Nanobody design against a STAS domain-containing protein

Target, a STAS domain-containing protein from bacterium ADurb.Bin236: MRDLKVEAKQADNGIELQLVGELIFSDTKQFMTDIPIRVRDKGPCVILNLDKLKFIDSAGLGSILYVSEALRMQCQSLRIINANNIIKNLLSKIKGVGTFILED

Starting nanobody, numbered sequentially along the chain like the target: QVQLQESGGGLVQSGGSLRLSCAASRNISSFLMMGWYRQAPGNQRELVASIFNGGGTIYVDSVKGRFTISRDIAENTVYLQMNSLNPEDTAVYYCKGYRFEGSDLEAYWGKGTQVTVSS

A model of the two together, with the target as the first chain:
């Protein structure tokens, strides 16, 4: 089973979520539902660490945009770190639509 | 070419309902996100509701609980169900979509449909 796993750890001024596996269509409903709830009231800074994320499809990209907007409505910022070069290139193309910060 | 065509606007009394439709010339599952915007006379165009690839929905506060965005992939159409309408909802409503064209993300707009809510 290749379900997305999300592992939380404390971060300075917030929470860091490590995504493990793939973020694809079959995962997006759960991801969009769970992430805003899981990080609510955990501080102003939410980090998505993609160092173990192997693949993302178009639905996964949409879910990132959704989460960035949902977090903004919770007065939280979204920062994305450690994406591989392929995923980073895809995220850079949608950065102007969303409100997330993409790190090198 | 990609086309978005709105329909379902009209005149309705305060408290009434309307359902807007946005028919797309391409499979709507190929859009990264689609949404409804509105523009009242003298105002800037503003977001009303968005639906994201994968199914998530976002609403502005002024319409939460009254409006519902949905999609029907088989009919290739995005809907905005508008309930409990009031005169402040009077505007031209536009459908918008973002879709990758090759490696580039492109935005598409419909031509708009007028919604008028009488007191």
């Amino acid at each position: 089973m290749r379900d997305l796993k999300v592992e939380a750890k404390q971060a300075d001024n917030g929470i860091e979520l490590q995504l493990v596996g793939e973020l694809i269509f079959s995962d997006t409903k759960q991801f969009m539902t769970d992430i805003p709830i899981r990080v609510r009231d955990k501080g102003p800074c939410v980090i998505l660490n993609l160092d173990k994320l192997k693949f993302i499809d178009s639905a996964g990209l949409g879910s990132i945009l959704y989460v960035s907007e949902a977090l903004r409505m919770q007065c939280q910022s979204l920062r994305i770190i450690n994406a591989n070069n392929i995923i980073k290139n895809l995220l850079s193309k949608i950065k102007g639509v969303g409100t997330f910060i993409l790190e090198d | 070419q990609v086309q978005l065509q709105e329909s379902g606007g009209g005149l309705v009394q305060s408290g009434g309902s309307l359902r807007l439709s946005c028919a797309a010339s391409r499979n709507i599952s190929s859009f990264l996100m689609m949404g409804w915007y509105r523009q009242a006379p003298g105002n800037q165009r503003e977001l009303v509701a968005s639906i994201f690839n994968g199914g998530g929905t976002i609403y502005v506060d002024s319409v939460k609980g009254r409006f519902t965005i949905s999609r029907d992939i088989a009919e290739n159409t995005v809907y905005l169900q508008m309930n409990s309408l009031n005169p402040e909802d009077t505007a031209v409503y536009y459908c918008k979509g973002y879709r990758f064209e090759g490696s580039d993300l492109e935005a598409y707009w419909g031509k708009g449909t007028q919604v008028t809510v009488s007191s």

All structures here were generated by a model, and the effects on binding were predicted from them rather than measured.

Variant 1 changed the starting binder, the first reference, by Met33→Leu in CDR1, Phe52→His in CDR2 and Phe100→Trp in CDR3. Met33 had grazed target Val97, Phe52 had rested on target Leu65 and Tyr66, and Phe100 on target Lys93 and Ile94. The result was a predicted loss. No reliable pose emerged, and the three changes could not be judged separately.

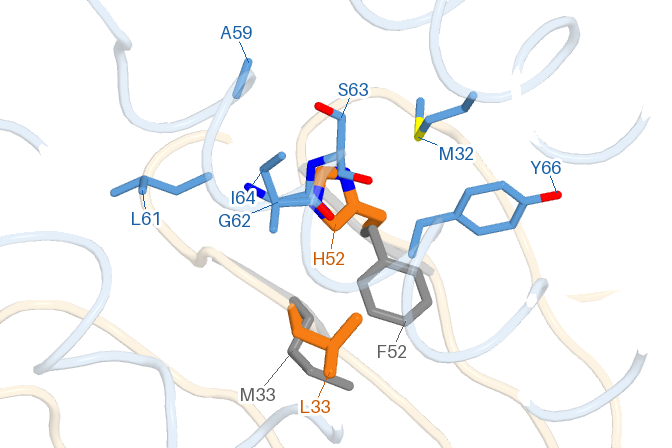
Phe52→His and Met33→Leu, laid onto the earlier pose near target Leu61, Gly62 and Tyr66, with old side chains gray, new ones orange and target residues blue. Throughout, dashed lines are the polar contacts of just the one model drawn; a bond that most other predictions lack is treated as absent in the text.

Variant 2 paired Met33→Leu and Phe52→His with Ile58→Ala in CDR2, where isoleucine had covered target Tyr66, Glu69, Ala70 and Met73. This brought a large predicted gain and became the reference. The binder shifted: Leu33 took over target Leu65 and Tyr66, His52 moved to target Phe25, Thr28, Met32 and Ala59, hydrogen-bonding to Thr28, and Ala58 met target Met32 and Tyr66. Binder Tyr37 gained a hydrogen bond to target Glu69, while binder Ser103 lost its bond to target Lys93. The smaller residue 58 may have allowed this seating, though no change was isolated.

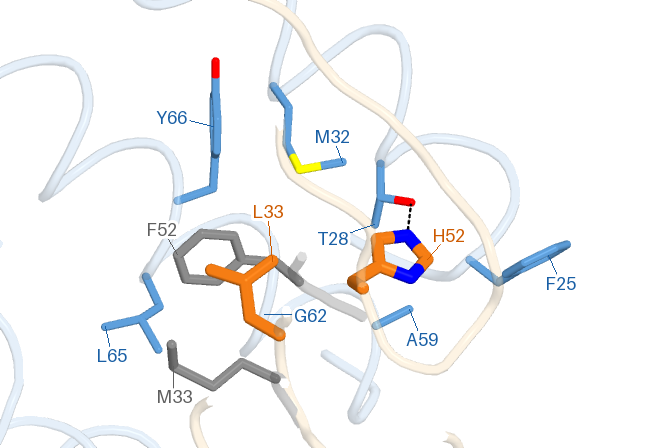
Phe52→His and Met33→Leu among target Phe25, Thr28, Met32, Leu65 and Tyr66.

Variant 3 made the single change Ala58→Met, where the binder's methyl group lay against target Met32 and Tyr66. By the model, it was far less likely to bind. It had no dependable pose, suggesting that the shifted arrangement left little room for a long side chain here.

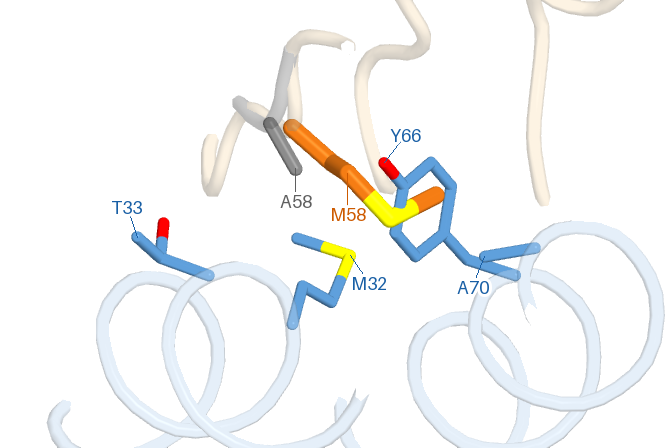
Ala58→Met, laid onto the earlier pose beside target Met32, Tyr66 and Ala70.

Variant 4 combined Leu33→Ala, Gly55→Leu and Tyr98→Trp. Leu33 had contacted target Leu65 and Tyr66, and Gly55 had skimmed target Phe25. In CDR3, Tyr98 had lain on target Leu65 and Val97 and hydrogen-bonded to Glu69. A large predicted loss followed, with no settled complex. Alanine offers less nonpolar surface and tryptophan lacks the tyrosine hydroxyl, so either could have contributed.

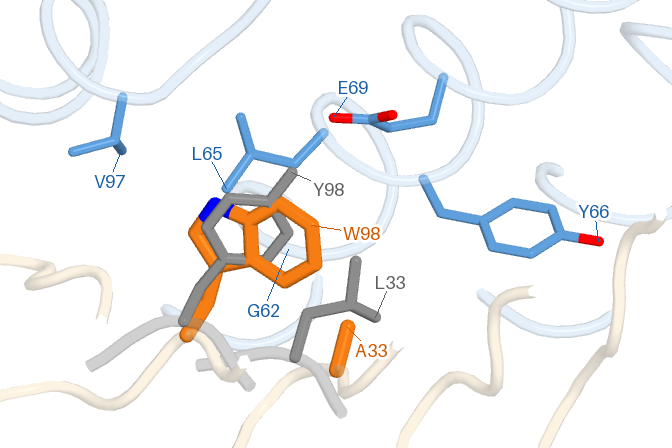
Tyr98→Trp and Leu33→Ala near target Leu65, Tyr66, Glu69 and Val97.

Variant 5 altered CDR2 with His52→Ala, Gly54→Tyr and Ala58→Phe. His52 had supplied the bond to target Thr28 and the packing around it, Gly54 had brushed target Phe25, and Ala58 had faced target Met32 and Tyr66. Together these were expected to hurt greatly. The model could not place the binder reliably, perhaps because one ring was removed from a fitted site and another added to a cramped one.

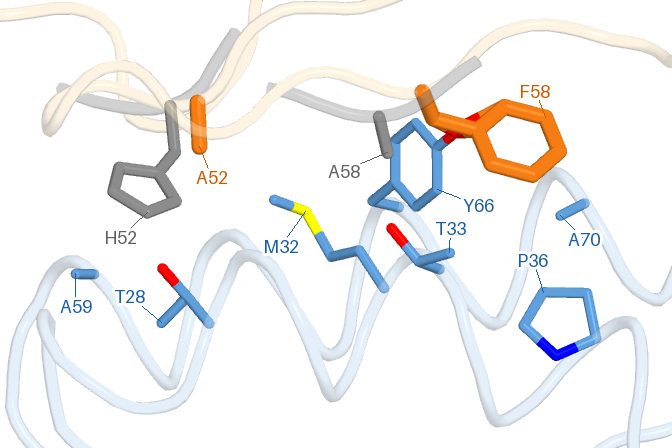
Ala58→Phe and His52→Ala near target Thr28, Met32 and Tyr66.

Variant 6 carried His52→Val, Asn53→Tyr and Phe100→Glu. His52 and Asn53 had hydrogen-bonded to target Thr28 and Ser58, respectively, and Phe100 had leaned on target Lys93. The model judged it less likely to bind. Val52 touched target Met32 and Gly62, and Tyr53 lay against target Ser58, but both hydrogen bonds were gone. Glu100 hardly reached target Lys93 despite their opposite charges. Binder Leu32 also left target Leu61 and Gly62, so several lost contacts probably added up.

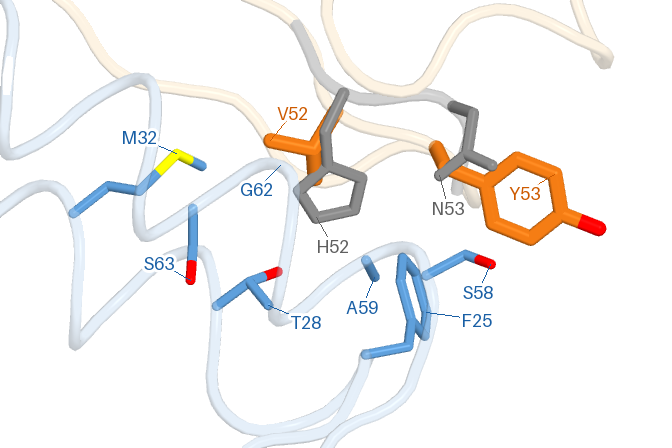
His52→Val and Asn53→Tyr near target Thr28, Met32, Ser58 and Gly62.

Variant 7 tested Phe100→Ser alone, replacing the binder ring that rested against target Lys93. The predicted loss was large, and no trustworthy pose remained. Lysine has a long hydrocarbon stem beneath its charge, and serine was probably too short and polar to cover it.

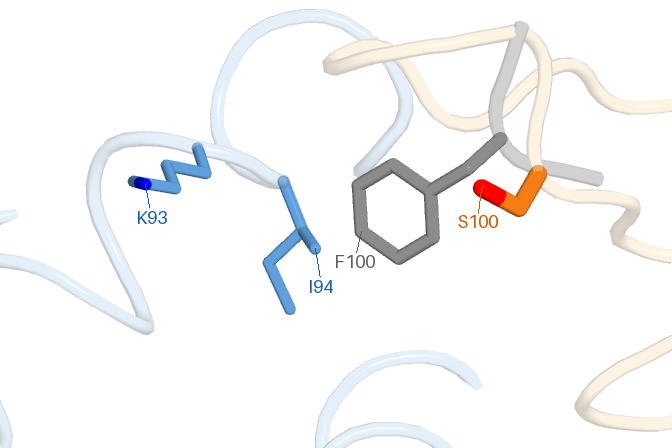
Phe100→Ser beside target Lys93 and Ile94.

Variant 8 introduced Asn53→Asp, Lys96→Glu and Tyr98→Arg. Asn53 had bonded to target Ser58, while Lys96 and Tyr98 had held target Glu69 through a salt bridge and a hydrogen bond. This set was expected to hurt severely, and it gave no clear binding arrangement. Glu96 would put like charges together, a plausible cause, although the other changes could also have mattered.

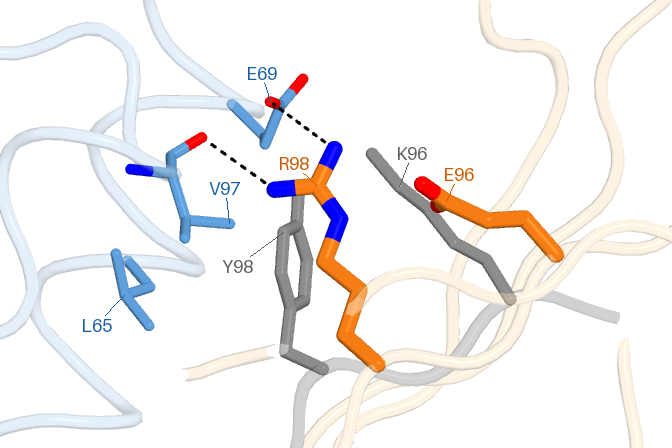
Tyr98→Arg and Lys96→Glu near target Leu65, Glu69 and Val97.

Variant 9 returned to the binder's contact with target Met32 and Tyr66, with Ala58→Tyr alone. Binding became much less likely, by the model, which found no convincing pose. A rigid ring had now fared like flexible methionine, pointing to size as the shared problem.

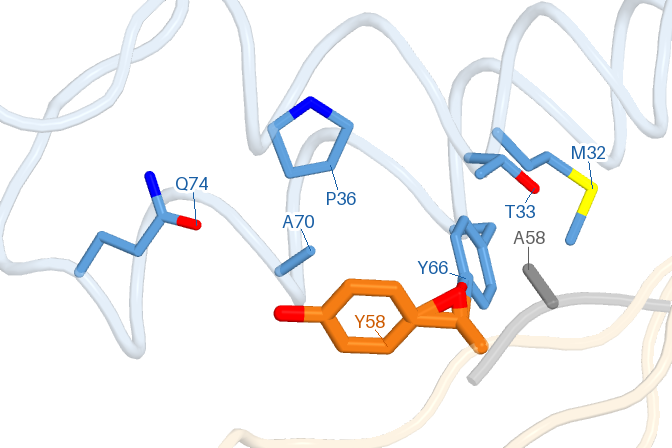
Ala58→Tyr beside target Met32, Pro36, Tyr66 and Ala70.

Variant 10 made only Leu33→Ile, at the CDR1 contact with target Leu65 and Tyr66. It produced a large predicted loss. Ile33 merely brushed target Gly62, Leu65 and Tyr66, and a new contact between binder Val60 and target Met73 did not compensate. Isoleucine is as large as leucine but branches nearer the backbone, so shape seemed to matter beyond hydrophobicity.

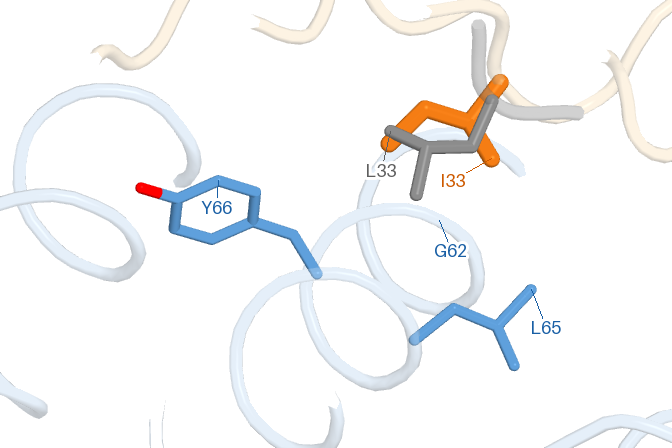
Leu33→Ile against target Gly62, Leu65 and Tyr66.

Variant 11 joined Leu32→Ile with Gly56→Phe and Tyr59→Phe. Leu32 had nestled against target Ser58, Leu61 and Gly62, whereas Gly56 and Tyr59 had only grazed target Met32 and Tyr66, respectively. The model made this variant far less likely to bind and left its placement uncertain. Altered branching at 32 or a bulky ring at 56 might have been responsible.

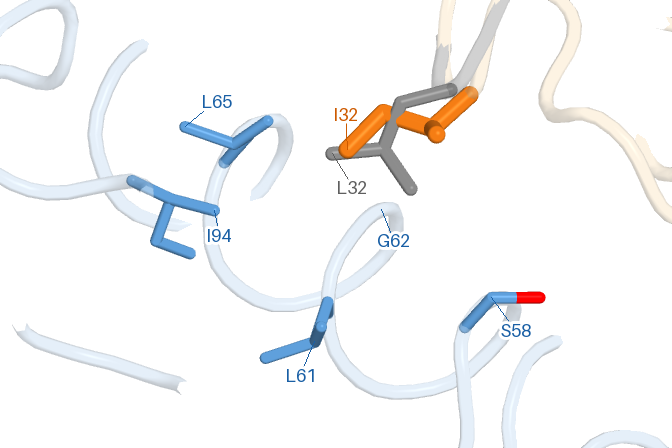
Leu32→Ile near target Ser58, Leu61 and Gly62.

Variant 12 made the single CDR2 change Gly56→Val, where glycine had scarcely touched target Met32. The predicted gain was large, and this became the reference. Val56 settled against target Phe25 and Lys29. Binder Thr57 gained two hydrogen bonds to target Lys29, and binder Leu105 a backbone bond to target Lys93, although binder His52 lost contact with target Met32. Valine probably covered unused nonpolar surface and may also have stiffened the loop.

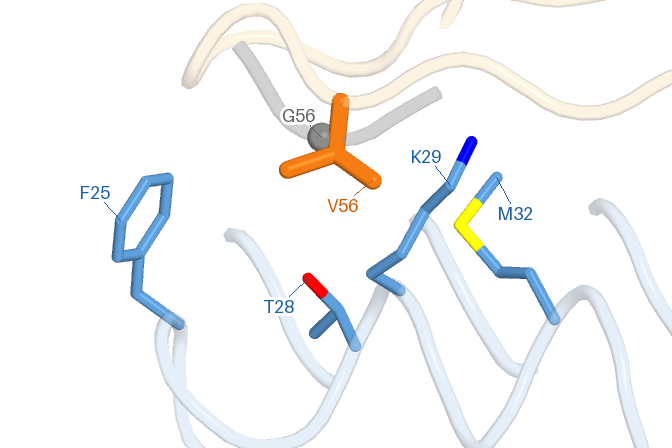
Gly56→Val near target Phe25, Thr28, Lys29 and Met32.

Variant 13 comprised Leu33→Gln, Thr57→Val and Leu105→Ser. Leu33 had lain on target Leu65 and Tyr66, Thr57 had bonded to target Lys29, and Leu105 had covered target Leu65, Ile94 and Val97. These changes were expected to hurt substantially. No credible pose was found, consistent with making two hydrophobic contacts polar while removing a hydrogen-bonding hydroxyl.

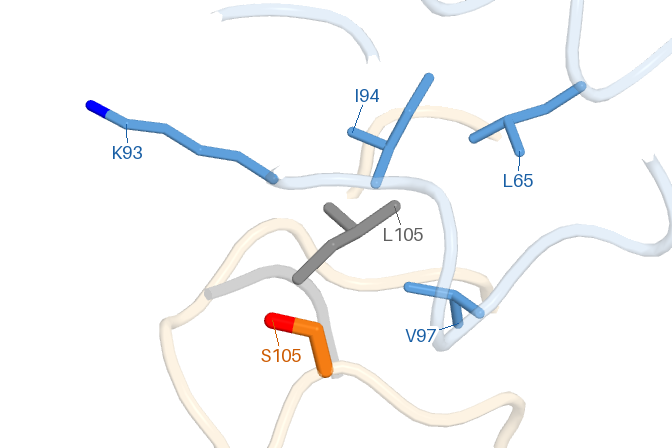
Leu105→Ser near target Leu65, Lys93, Ile94 and Val97.

Variant 14 changed CDR3 by Ser103→Ala, Asp104→Lys and Leu105→Asn. The first two residues had only skirted target Lys93, while Leu105 had bonded to its backbone and covered target Leu65, Ile94 and Val97. A predicted loss resulted. Ala103 and Lys104 stayed peripheral, and Asn105 kept the backbone bond and the Ile94 contact but missed Leu65 and Val97. Binder Leu32 also lost its packing. Reduced nonpolar coverage at 105 was one likely contributor.

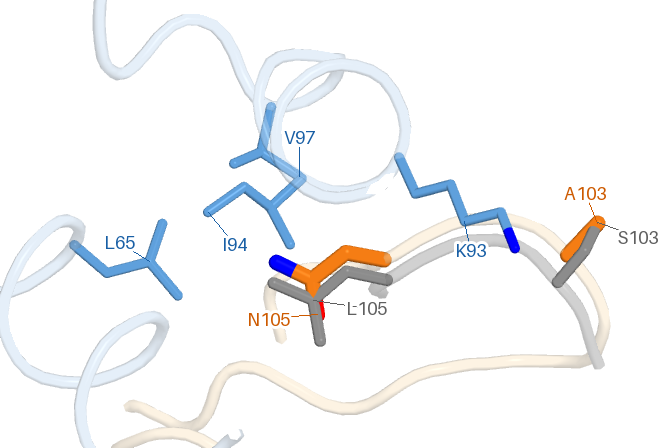
Leu105→Asn and Ser103→Ala near target Leu65, Lys93, Ile94 and Val97.

Variant 15 brought together Phe100→Leu, Ser103→Gly and Glu106→His. In the reference, Phe100 had contacted target Lys93 and Ile94, while Ser103 and Glu106 had lightly touched target Lys93 and Val97, respectively. Predicted binding was essentially unchanged, and the reference was kept. Leu100 preserved both contacts, suggesting that a ring was not essential. Gly103 remained marginal, His106 made no consistent contact, and binder Tyr98 reached target Thr99. Binder Leu32 lost its packing here too, so that alone probably did not explain variant 14.

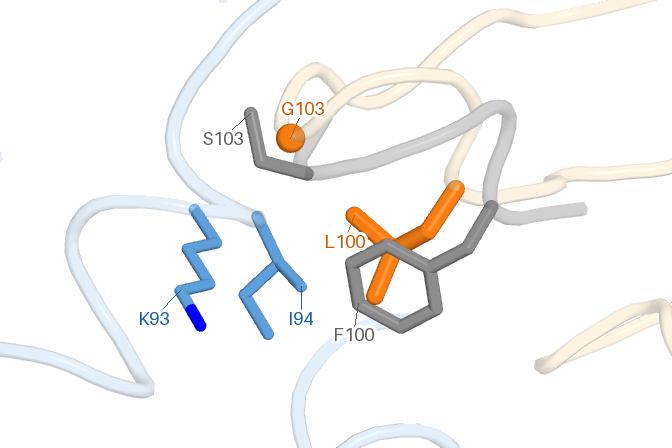
Phe100→Leu and Ser103→Gly beside target Lys93 and Ile94.

Variant 16 used Leu33→Phe, Ser103→Ala and Glu106→Trp. Leu33 had fitted against target Leu65 and Tyr66, while the other two had sat at the fringe, by target Lys93 and Val97. The model returned a large predicted loss and no firm pose. Given the sensitivity of position 33 in variant 10, crowding by phenylalanine was a reasonable but untested explanation.

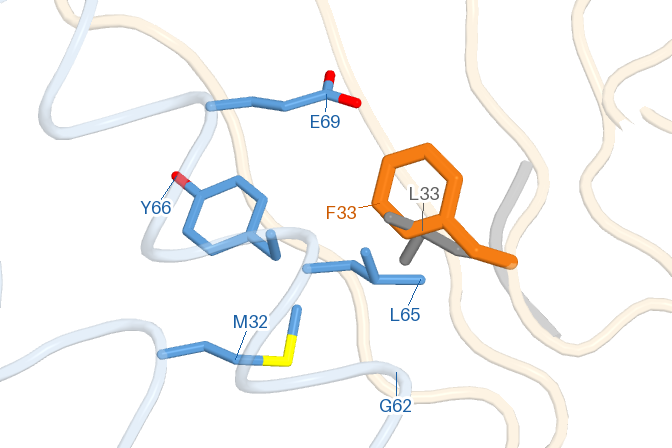
Leu33→Phe near target Gly62, Leu65 and Tyr66.

Variant 17 contained Gly54→Thr, Tyr98→Val and Phe100→Trp. Gly54 had bordered target Phe25, Tyr98 had engaged target Leu65, Val97 and Glu69, and Phe100 had met target Lys93 and Ile94. It was far less likely to bind, by the model, with no well-defined complex. Valine could not supply the hydrogen bond to Glu69, and added bulk at 54 or 100 may have compounded that.

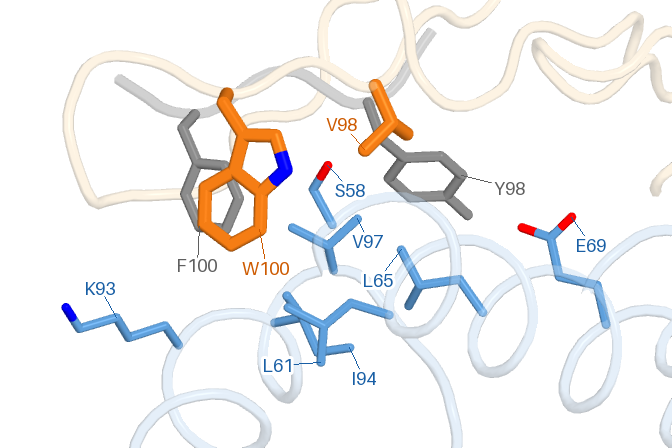
Phe100→Trp and Tyr98→Val near target Leu65, Glu69, Lys93, Ile94 and Val97.

Variant 18 isolated Leu32→Asn, at the CDR1 contact with target Ser58, Leu61 and Gly62. The change was expected to hurt badly, and the binder could not be positioned with confidence. An amide probably suited this largely nonpolar patch poorly. Since variant 15 had tolerated losing these contacts, leucine may also have supported the loop's shape.

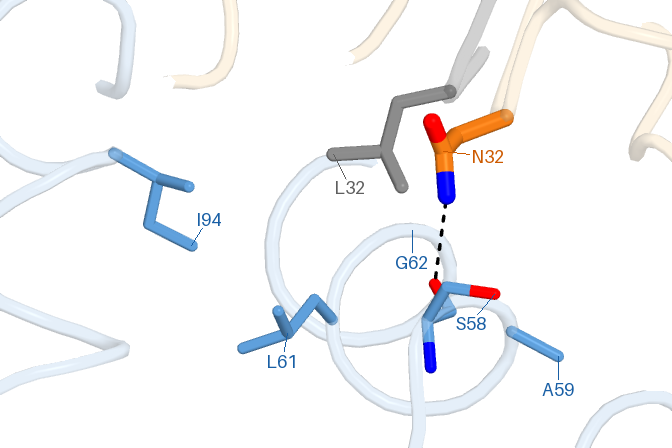
Leu32→Asn near target Ser58, Leu61, Gly62 and Ile94.

Variant 19 combined Leu33→Met, Ala58→Met and Tyr98→Phe. Leu33 had touched target Leu65 and Tyr66, Ala58 target Met32 and Tyr66, and Tyr98 target Leu65, Val97 and Glu69. The outcome was a large predicted loss. The binder shifted, with Met33 making no lasting contact and Phe98 retaining only target Val97. Met58 covered target Tyr66, Glu69, Ala70 and Met73, just as the starting isoleucine had. Bulk at 58 may therefore have favored a seating like the original one.

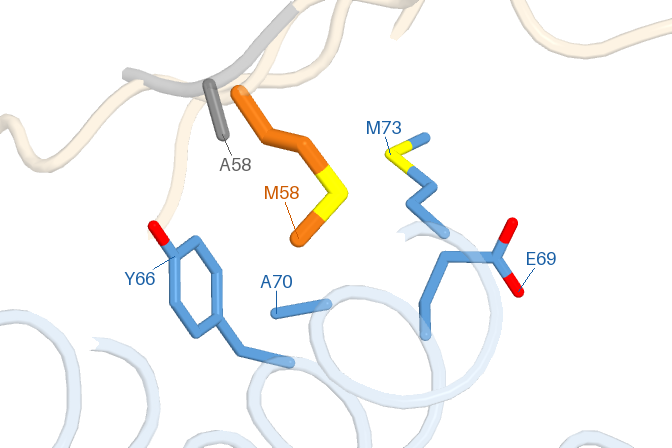
Ala58→Met near target Tyr66, Glu69, Ala70 and Met73, with the old binder laid onto the new pose.

The best design overall was variant 12, carrying Met33→Leu, Phe52→His, Gly56→Val and Ile58→Ala. By the model, it was far more likely to bind than the starting nanobody, and its interface was confidently predicted.

Final sequence: QVQLQESGGGLVQSGGSLRLSCAASRNISSFLLMGWYRQAPGNQRELVASIHNGGVTAYVDSVKGRFTISRDIAENTVYLQMNSLNPEDTAVYYCKGYRFEGSDLEAYWGKGTQVTVSS

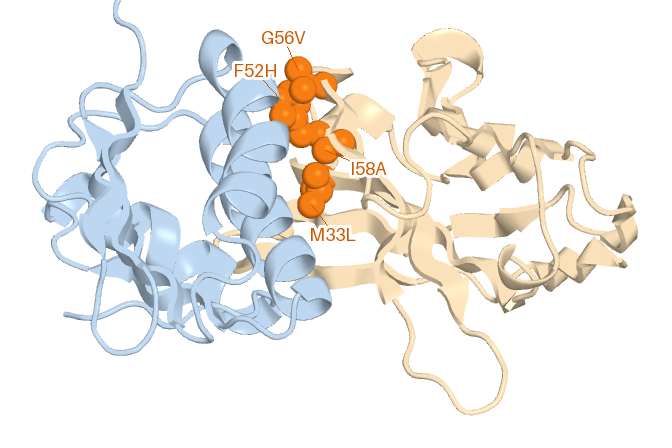
The whole final complex, with the target pale blue, the binder pale orange and the side chains that differ from the start shown as orange spheres.

Against this largely helical surface, the predictions favor closely fitted nonpolar side chains. In CDR1, they favor leucine at binder position 32, against target Ser58, Leu61 and Gly62, and at 33, against target Leu65 and Tyr66. In CDR2, they favor valine at 56, beside target Phe25 and Lys29, and a small alanine at 58, against target Met32 and Tyr66. In CDR3, phenylalanine or perhaps leucine at 100 suits target Lys93 and Ile94, while Leu105 covers target Leu65, Ile94 and Val97.

Polar contacts surround this packing, although none was tested by a single change. Binder His52, Asn53 and Thr57 bond to target Thr28, Ser58 and Lys29, respectively, and binder Tyr37, Lys96 and Tyr98 converge on target Glu69. The framework adds Leu47 against target Tyr66, Glu69, Ala70 and Met73, and Asp61 in a salt bridge with target Arg40.

The predictions argue most directly against bulk at binder position 58, isoleucine at 33, and small polar residues at 32 or 100. Less directly, they discourage making 105 polar or removing the partners of target Glu69. Binder positions 103 and 106, at the edge of the interface, appear to leave more freedom.